The target is TBC1 domain family member whacked (wkd) from Drosophila melanogaster.

Target sequence: MATAPRSLDTISLCSTVSSCPDRNGFYGGFQRTDKPKEPLSKAQIIAREKKWLYMIDNWSIYMSKNYKKIRDRCRKGIPKSVRPKAWFYLSGAYLLKKKNPNVYNELLEKPGNPTTIEEIKKDKHRQFPFHEMFLDEQKVGQIELFNVLKAYSIYNPKVGFCQAQAPIAAFLLMHLPAEDAFWVFVSVCDVYLQDYFIPGLEVIQNDAGILEGLLKKTCPPVYRHLQKHKVEPLLYMTDWFLCAMTRTLPWETLLRVWDCFLAEGIRVIFKVALVIIGASLSRHKVRKTCTGLCETLAVLRSPEEHIVEEEFIINNMMRLNLRVEDFQIEHTRQKARRAKQKAQQEAESSGSGNGHRRNMPTL

Starting nanobody, numbered sequentially along the chain: QVQLQESGGGLVQPGGSLRLSCAASGFTFSEYWMSWVRQAPGEGREWVSSISGSGGSTYYADSVKGRFTIARDNVKNTLYLLMDSLKSDDTAVYYCAKDTYSEYLFGDFDYWGQGTQVTVSS

The predicted pose of the binder on its target:
Amino acid sequence: MATAPRSLDTISLCSTVSSCPDRNGFYGGFQRTDKPKEPLSKAQIIAREKKWLYMIDNWSIYMSKNYKKIRDRCRKGIPKSVRPKAWFYLSGAYLLKKKNPNVYNELLEKPGNPTTIEEIKKDKHRQFPFHEMFLDEQKVGQIELFNVLKAYSIYNPKVGFCQAQAPIAAFLLMHLPAEDAFWVFVSVCDVYLQDYFIPGLEVIQNDAGILEGLLKKTCPPVYRHLQKHKVEPLLYMTDWFLCAMTRTLPWETLLRVWDCFLAEGIRVIFKVALVIIGASLSRHKVRKTCTGLCETLAVLRSPEEHIVEEEFIINNMMRLNLRVEDFQIEHTRQKARRAKQKAQQEAESSGSGNGHRRNMPTL
Amino acid sequence: QVQLQESGGGLVQPGGSLRLSCAASGFTFSEYWMSWVRQAPGEGREWVSSISGSGGSTYYADSVKGRFTIARDNVKNTLYLLMDSLKSDDTAVYYCAKDTYSEYLFGDFDYWGQGTQVTVSS
């Protein structure tokens, strides 16, 4: 039970006269958790660690016969001491490593594509690392980051290197030894975020449309506002999805979101995005100030601190009441829209709209 | 220091055409996504179009798709917007904007030009 602040505490938490959360803690219907979750006792932590270690020792049985228990324990949060090993198993990286025992080291021995290697080196230099181990003077962390990104670029030359991959790889290296981090990284890039990093952004553009459709269902006033002011979803969601929230969320929230993400897949990223959008723009007073692209991006990229708190994000993503079927409906709708757009583009290329588009000389 | 300078705006009749240019300097132009963003009187800024550093990928807002063409010349460090079939709704100040990151569109614009006025009226 939330112990809501009494009258004086509520007034001091609301910095304006008229802004108070609803009974569930939300401005505009999203729930806010004003009370922190009680810390687990030492005995409770040990009990959860033992349950996780037992699940890991019996992983194939749990995945095949009791996946719901794995998912539910991920939603509670993975104990810090076992989280790296749990992520290694959740991602399927343990199987990838087992099947490919020398591949990482072999990839490191290869020279790589020279252009791609230069882009990785430039990005490392210009990239501001997520954690202090990747700041300019921590050479071991920077070496391992380069090695993981290089090895991946050789492993999957269809992708090569995408700038958005660096924060993901860095995040994994903060938890896992380099080879283990590499195989989790392969799984995230090739399975969880399949085809996201292929040039052209076709998959992420489709997912921007899915997000917009889900927003219409989950928070119609915010959806109508963004449509009215022509704020395109691709412009605010691309960084969130390509980097798997690693550049967006504070540390403890990011860990909890990844506990869920590795268990449940990309739907978690969609749900977190919906919580951020809905909670940030739920108040009419805030929407009044968001009448264009720049104003709206400023709000969505700097959400209020309470919106990105661990319990706010986790609890509200679970309250969205989005089923697998809701995602399937939107996926089907976007696939049909893309097919129609491709047919129209082909018709224009074959002649019927040709003159208007091709007045400009090739420069 | 990064500089973006738009030009080519003006008064044009409905159905007419116009070509905007944006001269870029102070950064490696060919490595960054570039965008056009417009602002009509009394309105917020509206994204119009984006182009990858190489020019190989282009995106358009639904309101301009099929009528506008974004292009770039990486030798001259110049961004272009060819506008055909102009409507009164296209009346706005048009800005050139640089994305913060290279290879992929992130929608985080760190530098903007001063803008060029396009007016579509009969």

All structures and effects on binding are computed, so they are plausible estimates rather than measurements.

## Design 1: Phenylalanine in CDR2

The nanobody replacements Ser57→Phe in CDR2 and Leu105→Phe and Phe106→Leu in CDR3 are predicted to be neutral together. They add a ring to one loop and swap neighboring hydrophobic residues in the other. Neither this design nor the starting nanobody docks convincingly, so there are no reliable contacts to compare. The start remains the current lead.

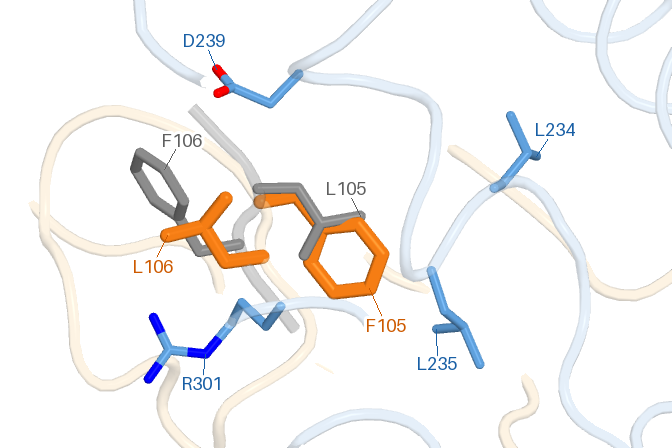
Leu105→Phe and Phe106→Leu, with the old binder overlaid on the new pose, old side chains in gray, new ones in orange, and target Leu234, Leu235, Asp239 and Arg301 in blue. The close-ups each come from a single predicted structure, whose polar contacts are dashed; the discussion ignores those that don't recur across predictions.

## Design 2: Tryptophan in CDR2

Combining Ser57→Trp with Leu105→Phe and Phe106→Leu leaves predicted binding equally poor. The larger ring still yields no dependable placement, and the current lead stays.

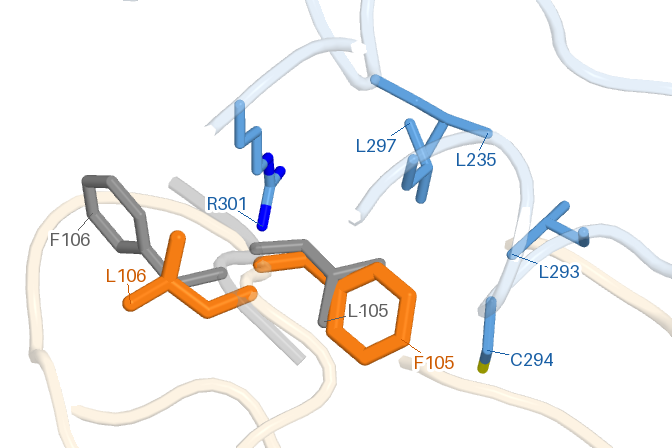
Leu105→Phe and Phe106→Leu near target Leu235, Leu293 and Arg301, with the old binder overlaid on the new pose.

## Design 3: A longer acid

Leu105→Phe, Phe106→Leu and Asp108→Glu, all in CDR3, bring no predicted gain. Glutamate extends the same negative charge by one carbon, but the docking remains uncertain and nothing is kept.

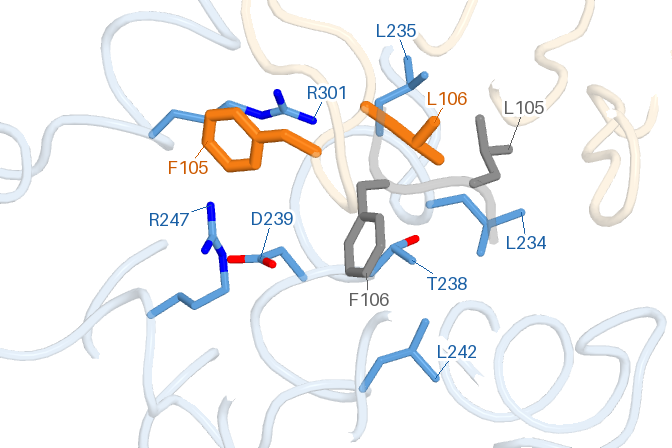
Leu105→Phe and Phe106→Leu with target Leu234, Leu235, Asp239 and Arg247.

## Design 4: Tyrosine at position 50

With Ser50→Tyr in CDR2 alongside Leu105→Phe and Phe106→Leu, predicted affinity is again unchanged. No credible binding mode emerges, so the starting sequence carries forward.

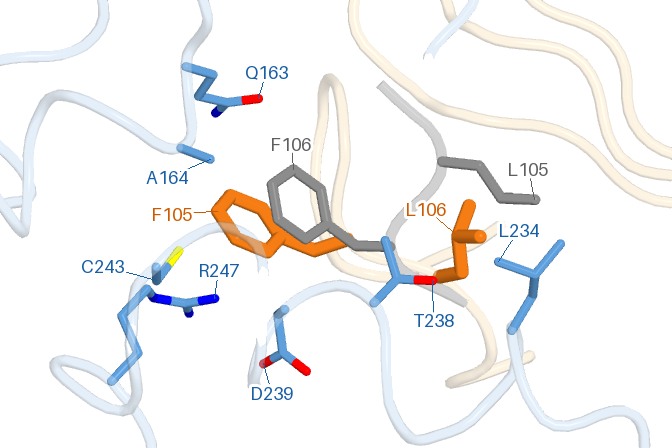
Leu105→Phe and Phe106→Leu with target Gln163, Leu234, Asp239 and Arg247.

## Design 5: Serine at position 105

The single CDR3 replacement Leu105→Ser gives a large predicted gain and becomes the current lead. The nanobody now has a defined position, with its Ser105 against target Asp239. Binder Phe106 rests on target Leu234 and Leu235, while its backbone hydrogen-bonds to target Arg301. A small polar side chain plausibly suits the aspartate better than leucine does, although the start offers no trustworthy structure for comparison.

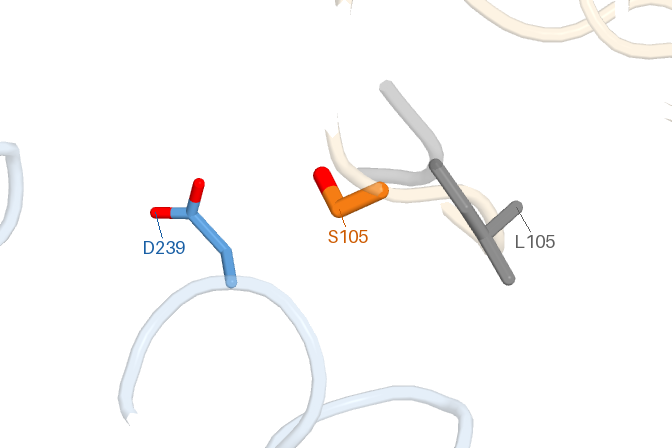
Leu105→Ser beside target Asp239, with the old binder overlaid on the new pose.

## Design 6: Phenylalanine and methionine

Ser105→Phe with Phe106→Met is predicted to be roughly neutral. The binder shifts and these positions trade partners: Phe105 takes over target Leu234 and Leu235, while Met106 meets Asp239 and keeps the backbone bond to Arg301. The leucines remain covered by a ring, which may explain the similar result. Binder Glu31 gains a salt bridge to target Lys122, but binder Glu46 loses its bridge to Lys230. Design 5 remains the current lead.

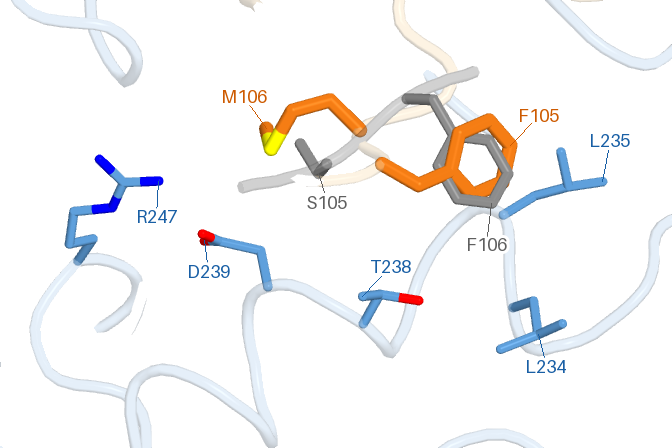
Ser105→Phe and Phe106→Met with target Leu234, Leu235 and Asp239.

## Design 7: Tyrosines and an aspartate

After Ser57→Tyr in CDR2 and Ser102→Asp and Ser105→Tyr in CDR3, predicted affinity falls. Where Ser57 only grazes target Leu201, Tyr57 lies against Cys162, Gln163 and Leu201 and hydrogen-bonds to the target backbone. Position 102, previously without a stable partner, forms a salt bridge to target Arg126, and Tyr105 reaches Arg301 as well as Asp239.

However, the binder moves, separating its Glu46 from target Lys230 and its Tyr59 from Leu234. Attractive local contacts may come at a cost elsewhere, and these replacements are dropped.

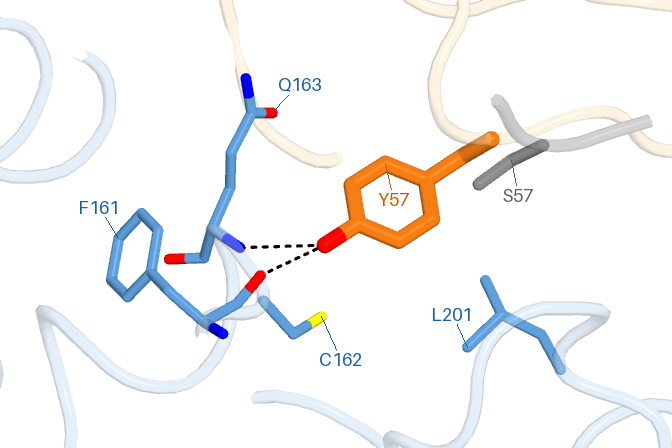
Ser57→Tyr with target Phe161, Cys162, Gln163 and Leu201.

## Design 8: Tyrosine for glycine

Gly53→Tyr in CDR2, together with Ser105→Phe and Phe106→Leu, is expected to reduce affinity sharply. The nanobody no longer docks reliably, so contacts cannot explain the loss. Gly53 has no consistent target partner in the current lead, and a bulky replacement might distort its loop, but this effect is not isolated. Design 5 stays.

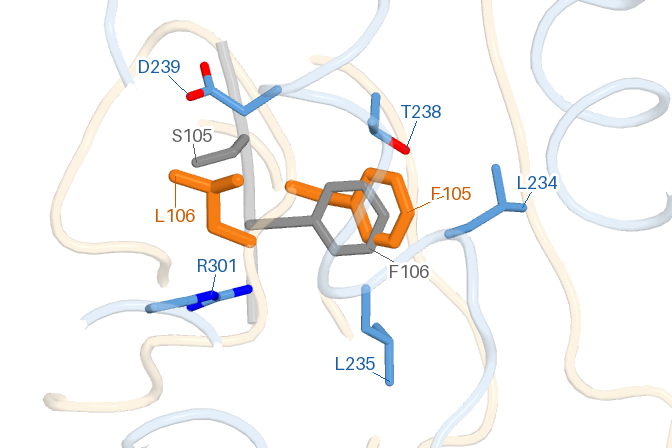
Ser105→Phe and Phe106→Leu with target Leu234, Leu235, Asp239 and Arg301.

## Design 9: Three CDR3 neighbors

Ser105→Phe, Phe106→Leu and Gly107→Ala are together predicted to be slightly beneficial. Position 105 moves from target Asp239 to Leu234 and Leu235, and position 106 does the reverse. Ala107, with its added methyl group, now touches Leu235, and the backbone bonds from 106 and 107 to Arg301 persist.

The binder framework also engages target Leu293, through packing by Val37 and Trp47 and a backbone hydrogen bond from Arg45. Broader hydrophobic contact may underlie the small gain. This is now the current lead.

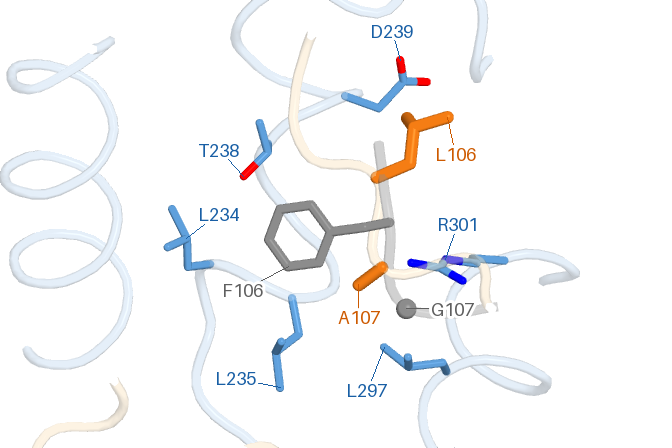
Phe106→Leu and Gly107→Ala with target Leu235, Asp239 and Arg301.

## Design 10: Shorter side chains

Glu31→Asp in CDR1 plus Ala107→Gly produces a large predicted loss and is discarded. Asp31 forms a salt bridge with target Lys122, which Glu31 only brushes. Gly107 keeps its bond to target Arg301 but loses Leu235, and the framework contacts at Leu293 give way to packing by Arg45. Every design pairing Phe105 and Leu106 with Gly107 has fared poorly, suggesting that this pair benefits from alanine, though each also carries another replacement.

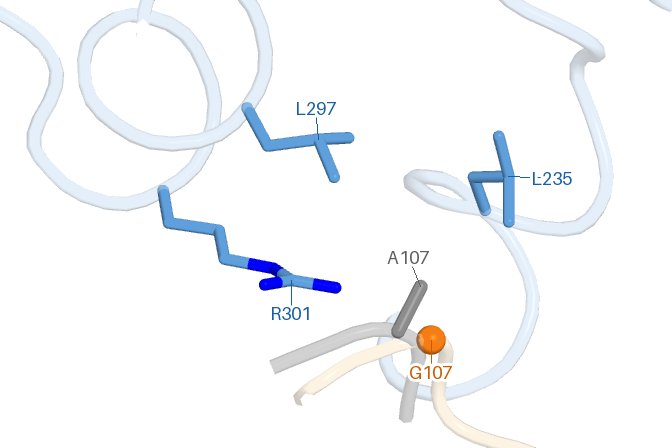
Ala107→Gly with target Leu235, Leu297 and Arg301.

## Design 11: Histidine at position 105

A design with Phe105→His, Leu106→Phe and Ala107→Gly is predicted to bind worse. His105 leaves the target leucines for Thr238 and Asp239, and Phe106 covers them instead. The alanine's contact with target Leu235 disappears, as does the framework's hold on Leu293, which may account for the decline. Design 9 remains the current lead.

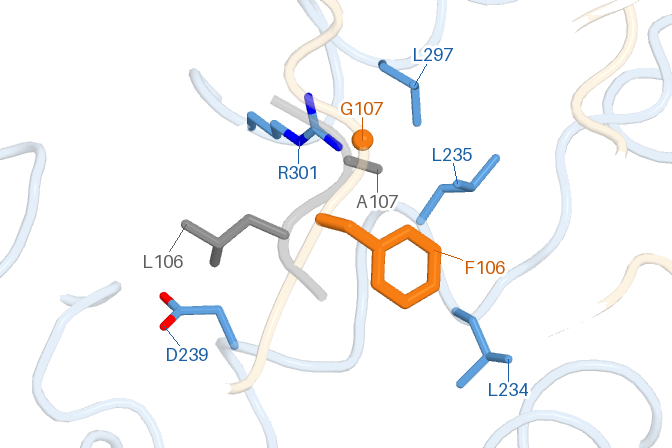
Leu106→Phe and Ala107→Gly with target Leu234, Leu235, Asp239 and Arg301.

## Design 12: Threonine at position 106

With Leu106→Thr and Ala107→Gly, predicted affinity falls steeply. The old residues contact target Asp239, Leu235 and Arg301, whereas the new design cannot be placed with confidence. Removing hydrophobic surface from adjacent positions is a possible cause. Neither replacement is kept.

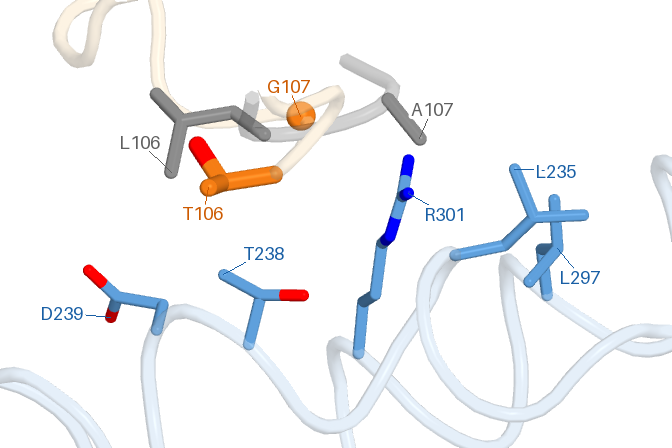
Leu106→Thr and Ala107→Gly with target Leu235, Asp239 and Arg301.

## Design 13: CDR3 tyrosines

Tyr101→Trp and Tyr104→Ile are expected to reduce affinity greatly. Trp101 keeps the contact with target Arg126 and adds Gln163. Tyr104 sits among target Gln163, Ala164, Asp239 and Leu242, hydrogen-bonding to Asp239 and Arg247. Isoleucine occupies roughly the same site, but its side chain cannot form those bonds. Their loss, along with the framework contacts at target Leu293, probably outweighs new salt bridges elsewhere. The current lead is unchanged.

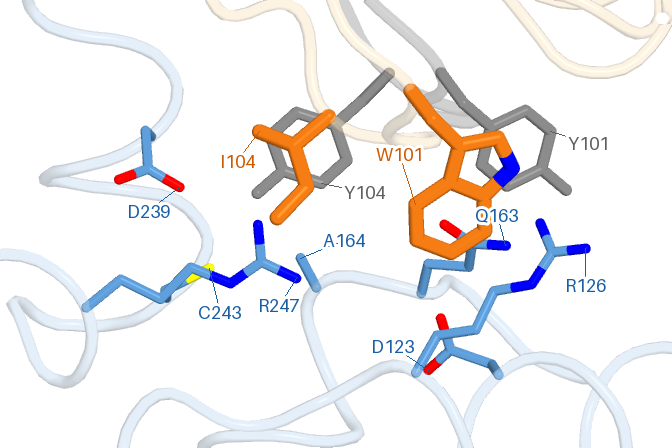
Tyr101→Trp and Tyr104→Ile with target Arg126, Gln163, Asp239 and Arg247.

## Design 14: Added positive charge

Ser52→Arg and Tyr59→Phe in CDR2, Asp62→Lys in the framework, and Phe105→Arg and Ala107→Gly in CDR3 are together expected to enhance affinity, giving a new current lead. Binder Asp62 pairs with target Arg337 but lies near the like-charged Glu232, whereas Lys62 forms salt bridges with Glu212 and Glu232. Phe59 retains target Gln205 and Leu234 and adds Leu201. As the binder shifts, its Trp33 and Ser57 also settle against Leu201.

Arg52 scarcely reaches target Cys162, and Arg105 leaves the leucines for Asp239, close to the positive Arg301. The alanine's packing and the Leu293 contacts are lost. Better charge matching and coverage of Leu201 may compensate, but no single replacement can be credited.

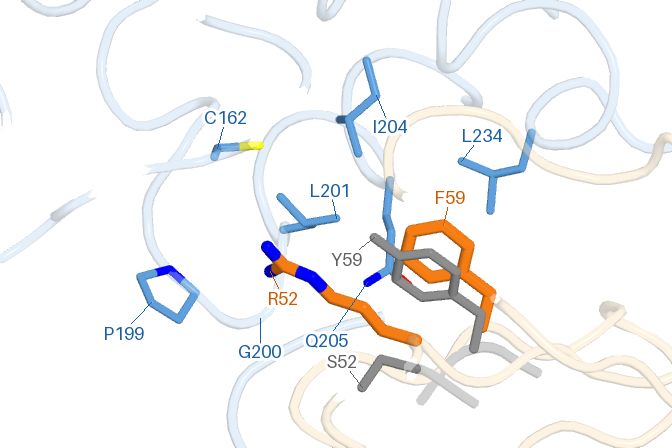
Ser52→Arg and Tyr59→Phe with target Cys162, Leu201, Gln205 and Leu234.

## What the target favors

Design 14 is the best overall, predicted to bind far better than the start, with moderate confidence in its interface. Its net replacements are Ser52→Arg, Tyr59→Phe, Asp62→Lys, Leu105→Arg and Phe106→Leu.

Final sequence: QVQLQESGGGLVQPGGSLRLSCAASGFTFSEYWMSWVRQAPGEGREWVSSIRGSGGSTFYAKSVKGRFTIARDNVKNTLYLLMDSLKSDDTAVYYCAKDTYSEYRLGDFDYWGQGTQVTVSS

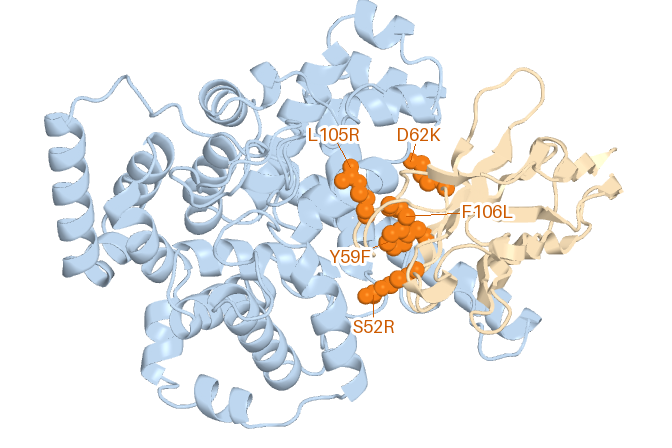
The final complex, with the target in pale blue, the binder in pale orange and side chains that differ from the start as orange spheres.

The predictions favor a CDR3 that covers the target's Leu234–Leu235 patch with a sizable hydrophobic residue, such as phenylalanine at 105 or 106 or leucine at 106, while the backbone at 106 and 107 bonds to target Arg301. Tyrosine appears to suit binder position 104, and serine or arginine at 105 can lie beside target Asp239. Beyond CDR3, the favored design sets Trp33, Ser57 and Phe59 around target Leu201, lysine at 62 near target Glu212 and Glu232, and glutamates at 31 and 46 opposite target Lys122 and Lys230.

The predictions argue against leucine at 105 in the starting loop. More tentatively, since these replacements never come alone, they disfavor tyrosine at 53, isoleucine at 104, threonine at 106, and glycine at 107 when it follows Phe105 and Leu106.